Substitutions in a minibinder against bacterial 7,8-dihydroneopterin aldolase

The starting design was an 80-residue helical minibinder that laid its first two helices against bacterial 7,8-dihydroneopterin aldolase. All structures and binding outcomes here were computed predictions, and none was measured.

Target sequence: MMPDTNNYIELAGMEFFSYHGHYDEEQIVGNRFVVDLKVNADFSRASLSDDLFDTVDYQELYSIVAEEMAIPSKLLESVAKRIIERLKKRYPQVKGATLSISKLNPSLGGQVGAARIVFSY

Starting design: SEETVREIAKVLAELAKKGAKEEGIEMQLRTLVAAKPSPKRSFLLSLLKEELEKAEEKDKERVKRLVEIAERLIEEAENQ

A model of the two together, with the target as the first chain:
Amino acid sequence: MMPDTNNYIELAGMEFFSYHGHYDEEQIVGNRFVVDLKVNADFSRASLSDDLFDTVDYQELYSIVAEEMAIPSKLLESVAKRIIERLKKRYPQVKGATLSISKLNPSLGGQVGAARIVFSY
Amino acid sequence: SEETVREIAKVLAELAKKGAKEEGIEMQLRTLVAAKPSPKRSFLLSLLKEELEKAEEKDKERVKRLVEIAERLIEEAENQ
């Protein structure tokens, strides 16, 4: 059975300077990254709307992302997997989330605004 | 977790030793400080000071600079 609603809480446009990359130079020079995290929310307790976000802490979501973005990896997929695993452990009540990590101005030999990966569960 | 913060301190020290630009290190530290409440800021700082004490003489100047940047950013955040 698929859910009919797509209600979520989002931290959009989280900016980081991080040292992810396959090449040694990238891991010394660093790059700018933008992370978007969309967490599916359960609004079944609408009568307690003031408590809508009491089970998901924005500051803690940002902290999880910031910490994992601070640990260099050759592949952005590895960073994304670490973030997703921590999200699942900390918020097992969250049934789904979408994480986007964008590396700005990647060195691909041409002019490209961003290289982006997206992970969902 | 405490383990993740310990790893971050080691990563920051290694970046400093390898000559990463201070502007990049500062930007990374700003996001880490903003992401953590006061007790974790103090813990991170104490770990960076441990990295300074462990650093070889050739690296001490760069790691000391890292600690100084962290001290300034934490003080700025505590005054807001």

On binder helix 1, T4, E7, I8 and V11 covered a patch formed by target E67, A70, I71 and P72. Binder L15, A20, I25 and Q28 gathered around target Y19. Along helix 2, M27 met target F17, T31 met target F16, Q28 and L32 touched target A70, and A35 sat against target Y62 and S63. In the following loop, K36 formed a salt bridge with target E67. Below, residues belong to the binder unless marked as the target's.

1. A35→G with K36→E was predicted to weaken binding. Glycine kept the backbone hydrogen bond to target Q59 and added one to target S63, but gave up alanine's packing against target Y62 and S63. E36 replaced the salt bridge to target E67 with a pairing of two negative charges. Either change could have accounted for the loss, and neither was kept.

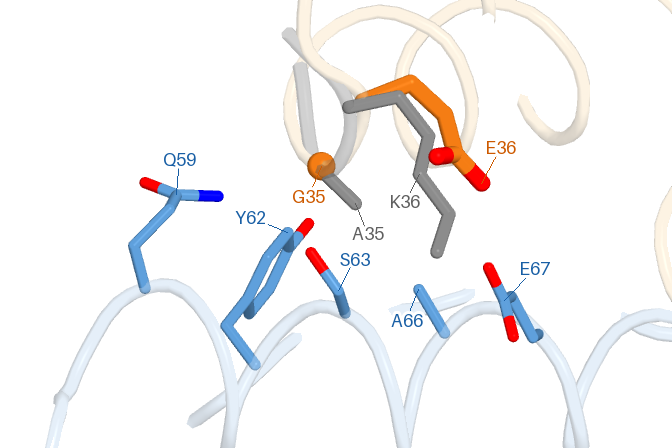
A35→G and K36→E near target Q59, Y62, S63 and E67, with old side chains in gray, new ones in orange and target residues in blue. Here and below, any dashes link polar atoms that lie close in one sampled model; the description keeps to bonds found in a majority of the models.

2. T4→E with E7→F gave a predicted loss against the starting design. T4 had rested on target E67, whereas E4 formed a salt bridge with target R86 while sitting close to the acidic target E67 and E68. F7 still touched target I71, but I8 lost contact with target A70 and I71. Repulsion and lost packing probably outweighed the new bridge.

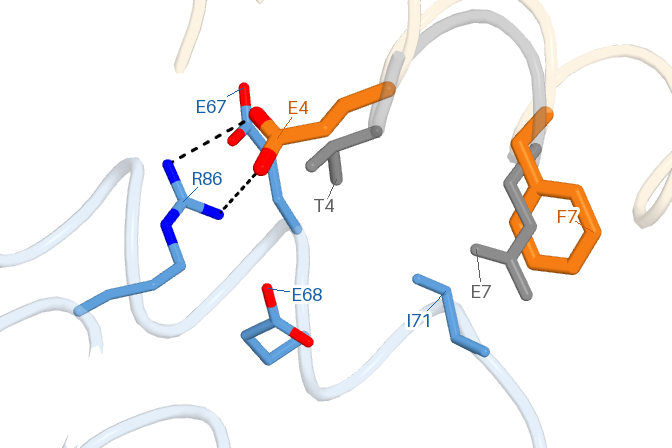
T4→E and E7→F with target E67, E68, I71 and R86.

3. The variant carrying L15→Q and K40→R was predicted to bind worse. Q15 lay against target Y19 as leucine had, and position 40 made no lasting contact with either side chain. A polar amide may have suited the aromatic ring less well, and a new hydrogen bond from Q28 to the backbone of target A70 apparently did not compensate.

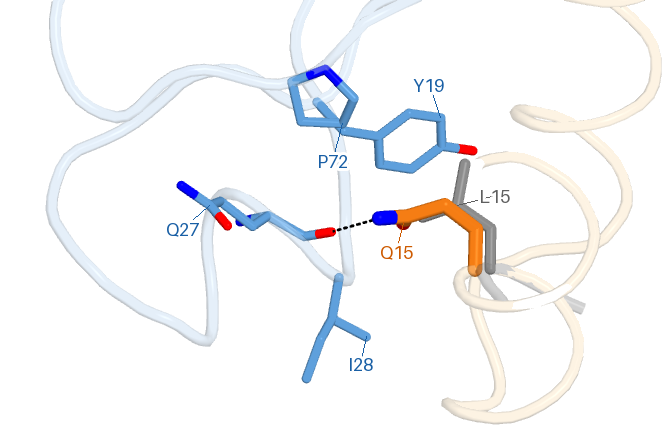
L15→Q with target Y19, Q27, I28 and P72.

4. E7→Y with L32→I was predicted to weaken binding. Both positions kept their partners, target I71 and A70 respectively, but I8 no longer reached target I71. The cost may therefore have come from disturbing a neighbor's hydrophobic packing.

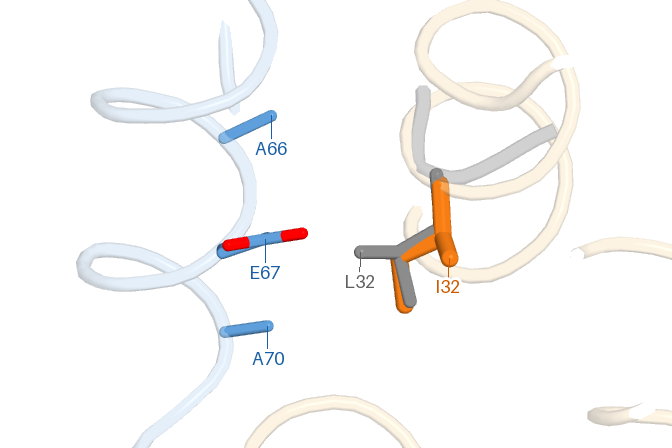
L32→I beside target A66, E67 and A70.

5. E7→K with A35→S left predicted binding about the same, and the starting design remained the running best. K7 leaned on target I71 as glutamate had, suggesting that this contact used the side chain's carbon stem more than its charge. Serine, only a little larger than alanine, still fitted against target Y62 and S63, although the backbone hydrogen bond to target Q59 disappeared.

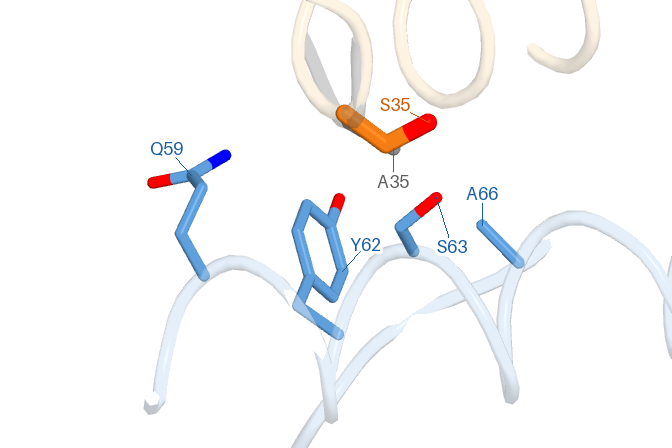
A35→S among target Q59, Y62, S63 and A66.

6. I8→K with I25→R produced a large predicted loss. I8 had spanned target E67, A70 and I71, and the backbone of I25 had hydrogen-bonded to target Y19. The variant could not be placed reliably, so its contacts were unknown. Putting a charge on the largely nonpolar patch beneath I8 was a plausible cause, though R25 may have contributed.

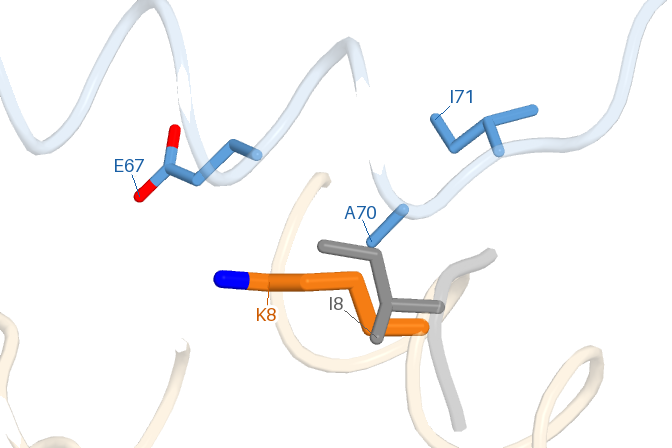
I8→K with target E67, A70 and I71.

7. Q28→F with L32→I made no clear difference to predicted binding and was not kept. F28 took over glutamine's contacts with target Y19 and A70, and I32 stayed on target A70. Meanwhile, I8 came away from target I71 and A20 from target Y19. Any benefit from the aromatic ring may have been canceled by those losses.

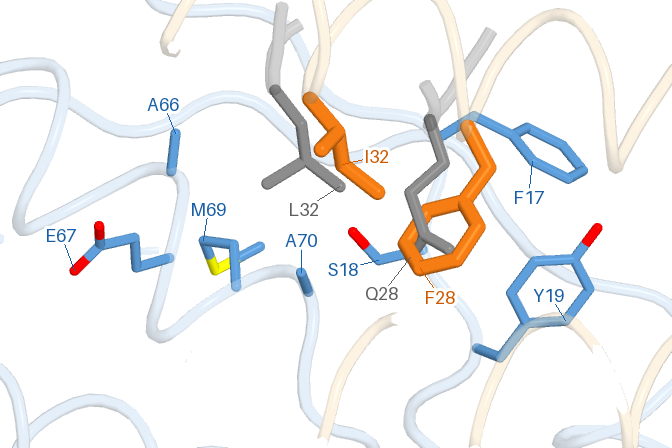
Q28→F and L32→I near target F17, Y19, A66 and A70.

8. G24→N with P37→S was predicted to strengthen binding, and this variant became the running best. Glycine had only grazed target F17 and Y19, while asparagine supplied a side chain that lay against target F17. Position 37 had no steady contact before or after, and Q28 lost its contact with target A70. The added packing was the likeliest explanation, but an effect of S37 on the loop could not be excluded.

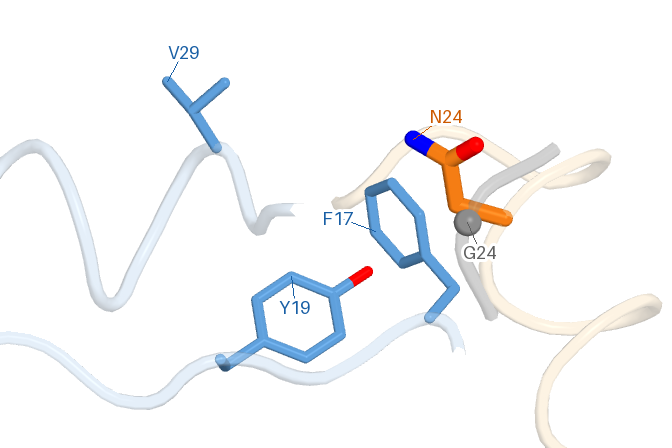
G24→N with target F17, Y19 and V29.

9. N24→V with I25→M was predicted to bind far worse than the new running best. N24 had rested on target F17, and I25 by then only brushed target Y19. No dependable pose emerged to explain the result. Valine branches close to the backbone and may have fitted poorly, but its effect was not separated from that of M25.

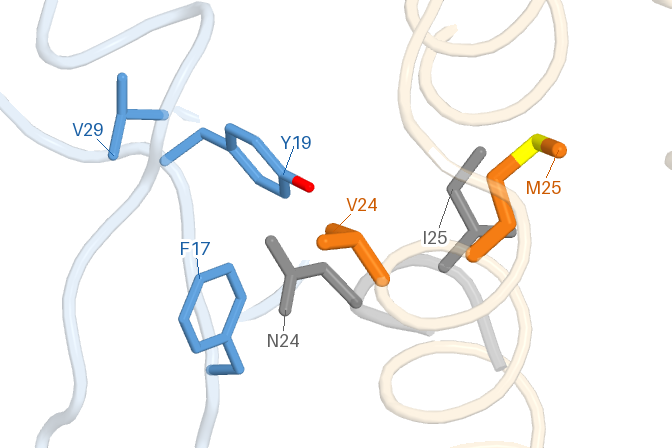
N24→V and I25→M near target F17, Y19 and V29.

10. T4→I with V5→E brought a predicted gain, and both substitutions were carried forward. Isoleucine kept threonine's contact with target E67 and also reached target I71, extending the hydrophobic face of helix 1. V5 had scarcely met target E67, and E5 placed a like charge near it. The extra packing probably paid for that repulsion, so the gain was no evidence that E5 itself helped.

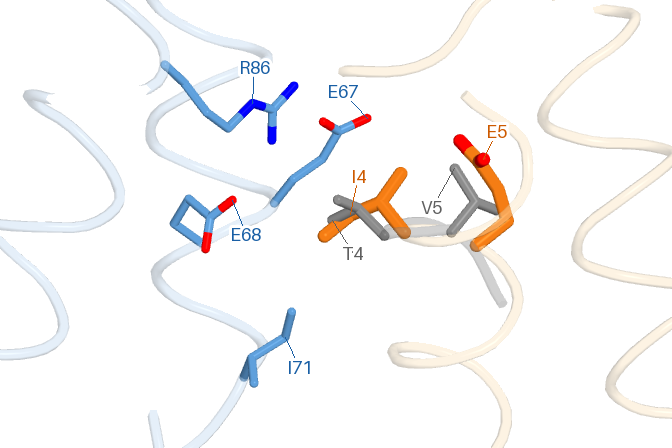
T4→I and V5→E with target E67, E68, I71 and R86.

11. N24→Y with A35→L was predicted to weaken binding sharply. In the running best, N24 met target F17, while A35 nestled against target Y62 and S63 with a backbone hydrogen bond to the latter. The variant had no trustworthy placement. Larger side chains at both ends of helix 2 may have kept it from lying close to the target.

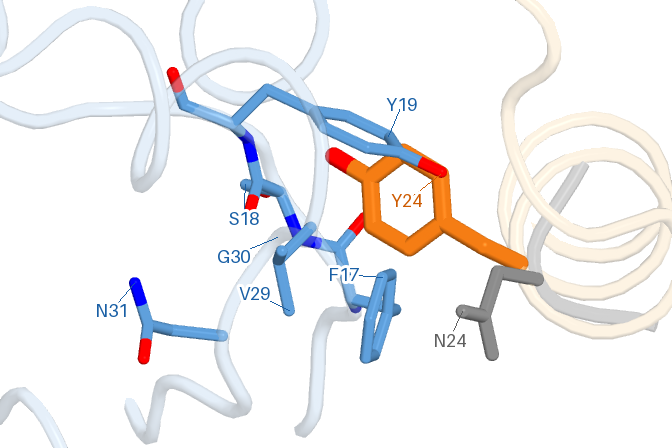
N24→Y, overlaid on the earlier design's pose, with target F17, S18, Y19 and V29.

12. K18→R with A20→L led to a large predicted loss. K18 had made only glancing contact with target I28, whereas R18 hydrogen-bonded to the backbone of target Q27. L20 kept alanine's contact with target Y19 and added target I28. These contacts looked favorable and did not explain the outcome.

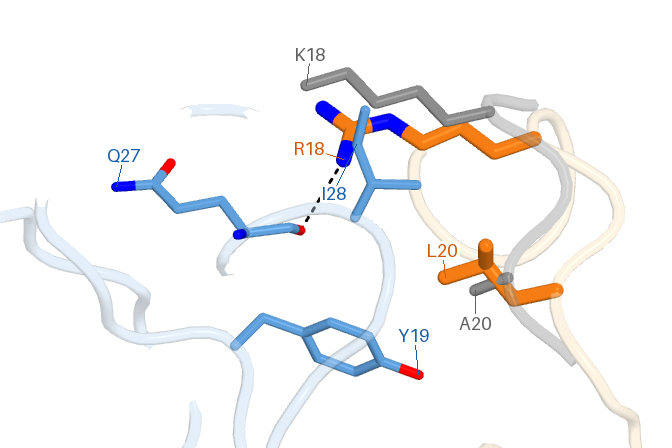
K18→R and A20→L beside target Y19, Q27 and I28.

13. The variant with K36→M and I69→M was predicted to bind better and became the running best. M36 gave up the salt bridge and hardly touched target E67, but K40 on helix 3 took over that pairing, despite coming near the positive target R86. A35 stopped packing against target S63, and position 69 made no steady target contact in either form. The relocated bridge may have helped, although neither substitution was tested alone.

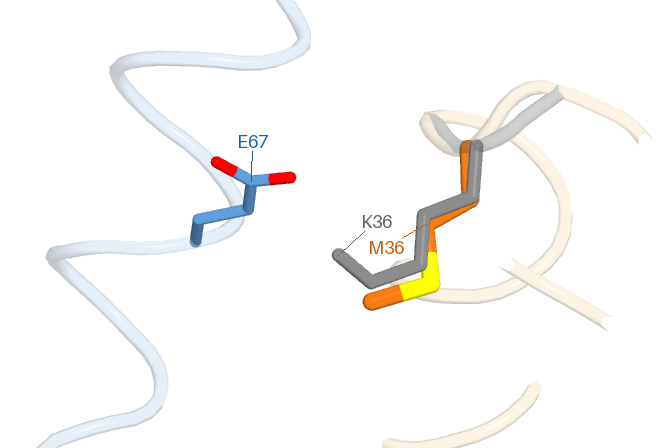
K36→M with target E67.

14. I8→M with V11→N was predicted to bind much worse. I8 had covered target E67, A70 and I71, and V11 had rested on target P72. The binder now adopted a different pose, with M8 on target F17 and N11 against target I28, hydrogen-bonded to its backbone. This suggested that the original branched, hydrophobic pair helped hold helix 1 in place.

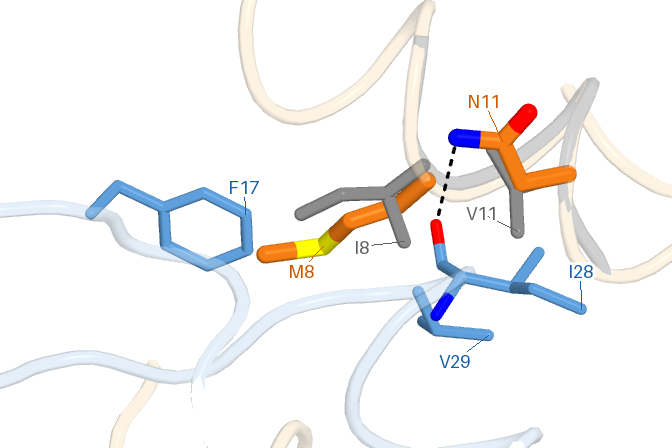
I8→M and V11→N with target F17, I28 and V29, the earlier binder superimposed on the variant's pose.

15. I8→L with L32→V caused a large predicted loss. L8 retained target A70 and I71 but lost target E67, and I4 came off target I71. Where L32 had packed against target A70, the shorter valine only skimmed target A66 and A70. Q28 gained a hydrogen bond to the backbone of target A70. Since both replacements were hydrophobic, shape and reach appeared to matter here.

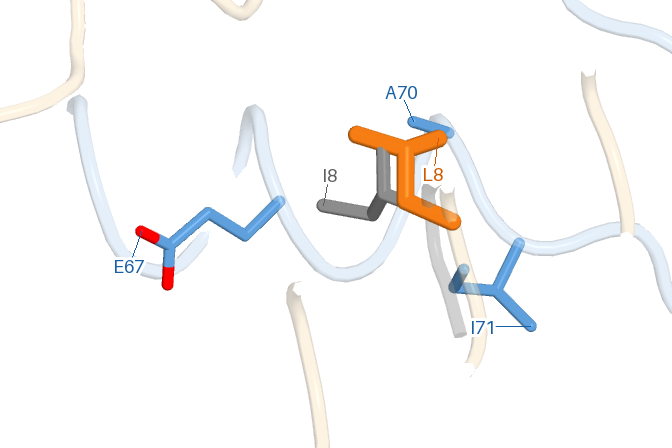
I8→L beside target E67, A70 and I71.

16. N24→M with A35→E was predicted to weaken binding greatly. The substitutions removed the asparagine on target F17 and the alanine beside target Y62 and S63, and no reliable pose was found. As in trial 11, crowding was a reasonable guess, perhaps compounded by an added negative charge near an acidic target helix.

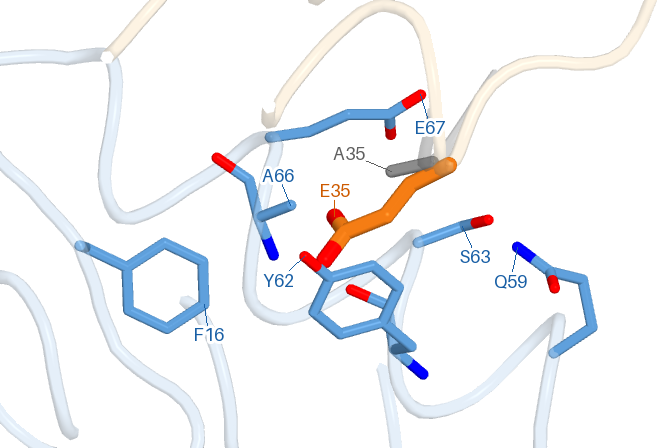
A35→E, overlaid on the earlier design's pose, with target F16, Q59, Y62, S63 and E67.

17. E7→I with M27→T resulted in a large predicted loss. The new residues kept the old partners, target I71 and F17 respectively. A35 regained its packing against target S63, while I8 lost target I71. Threonine may have covered the phenyl ring less well than methionine, or I7 may have displaced I8, but the contacts did not clearly account for so large a drop.

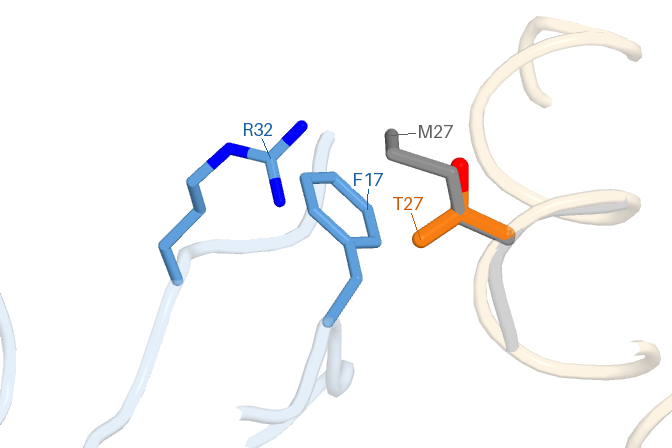
M27→T with target F17 and R32.

18. L32→M with K40→Q was predicted to bind far worse. L32 had sat on target A70, and K40 had supplied the salt bridge to target E67. The variant could not be positioned with confidence. With K36 already gone, neutral Q40 probably left target E67 without a positive partner, although the more flexible M32 may also have loosened the fit.

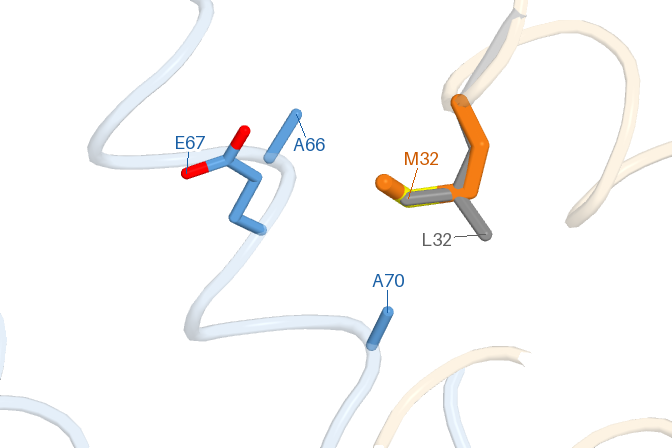
L32→M near target A66, E67 and A70.

The overall best was the design from trial 13, which carried T4→I, V5→E, G24→N, K36→M, P37→S and I69→M. It was predicted to bind far better than the starting design, with a confidently modeled interface.

Final design: SEEIEREIAKVLAELAKKGAKEENIEMQLRTLVAAMSSPKRSFLLSLLKEELEKAEEKDKERVKRLVEMAERLIEEAENQ

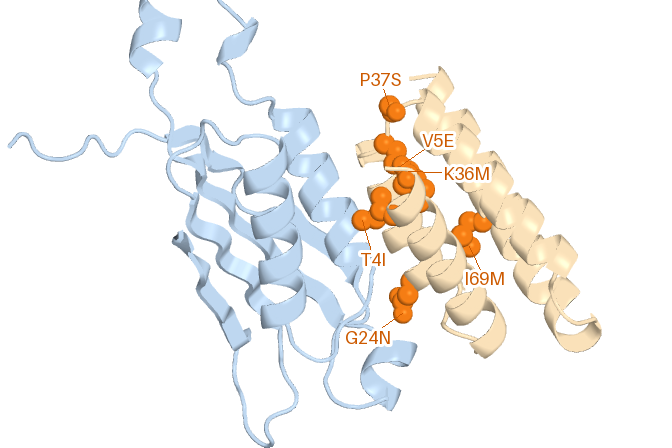
The final complex, with the target in pale blue, the binder in pale orange and side chains that differ from the start as orange spheres.

For this target, the predictions favored a closely fitted hydrophobic face on helix 1, with I4 and I8 over target E67 and I71, V11 on target P72, and L15 on target Y19. Target A70 was covered by I8 and L32 together. Along helix 2, they favored N24 and M27 against target F17 and a small residue at 35 beside target Y62, where alanine was retained and serine appeared tolerable. Q28 on target Y19 and the untested T31 on target F16 completed that face. Every running best also offered a lysine to target E67, from position 36 or 40.

The predictions disfavored variants with acidic residues at 4 or 36, large side chains at 35, a shorter one at 32, polar replacements at 11, 15 or 27, or any tested replacement of I8 or N24. Enlarging positions 18 and 20 together also fared badly despite adding contacts. Because substitutions always came in pairs, each preference at a single position remained an inference.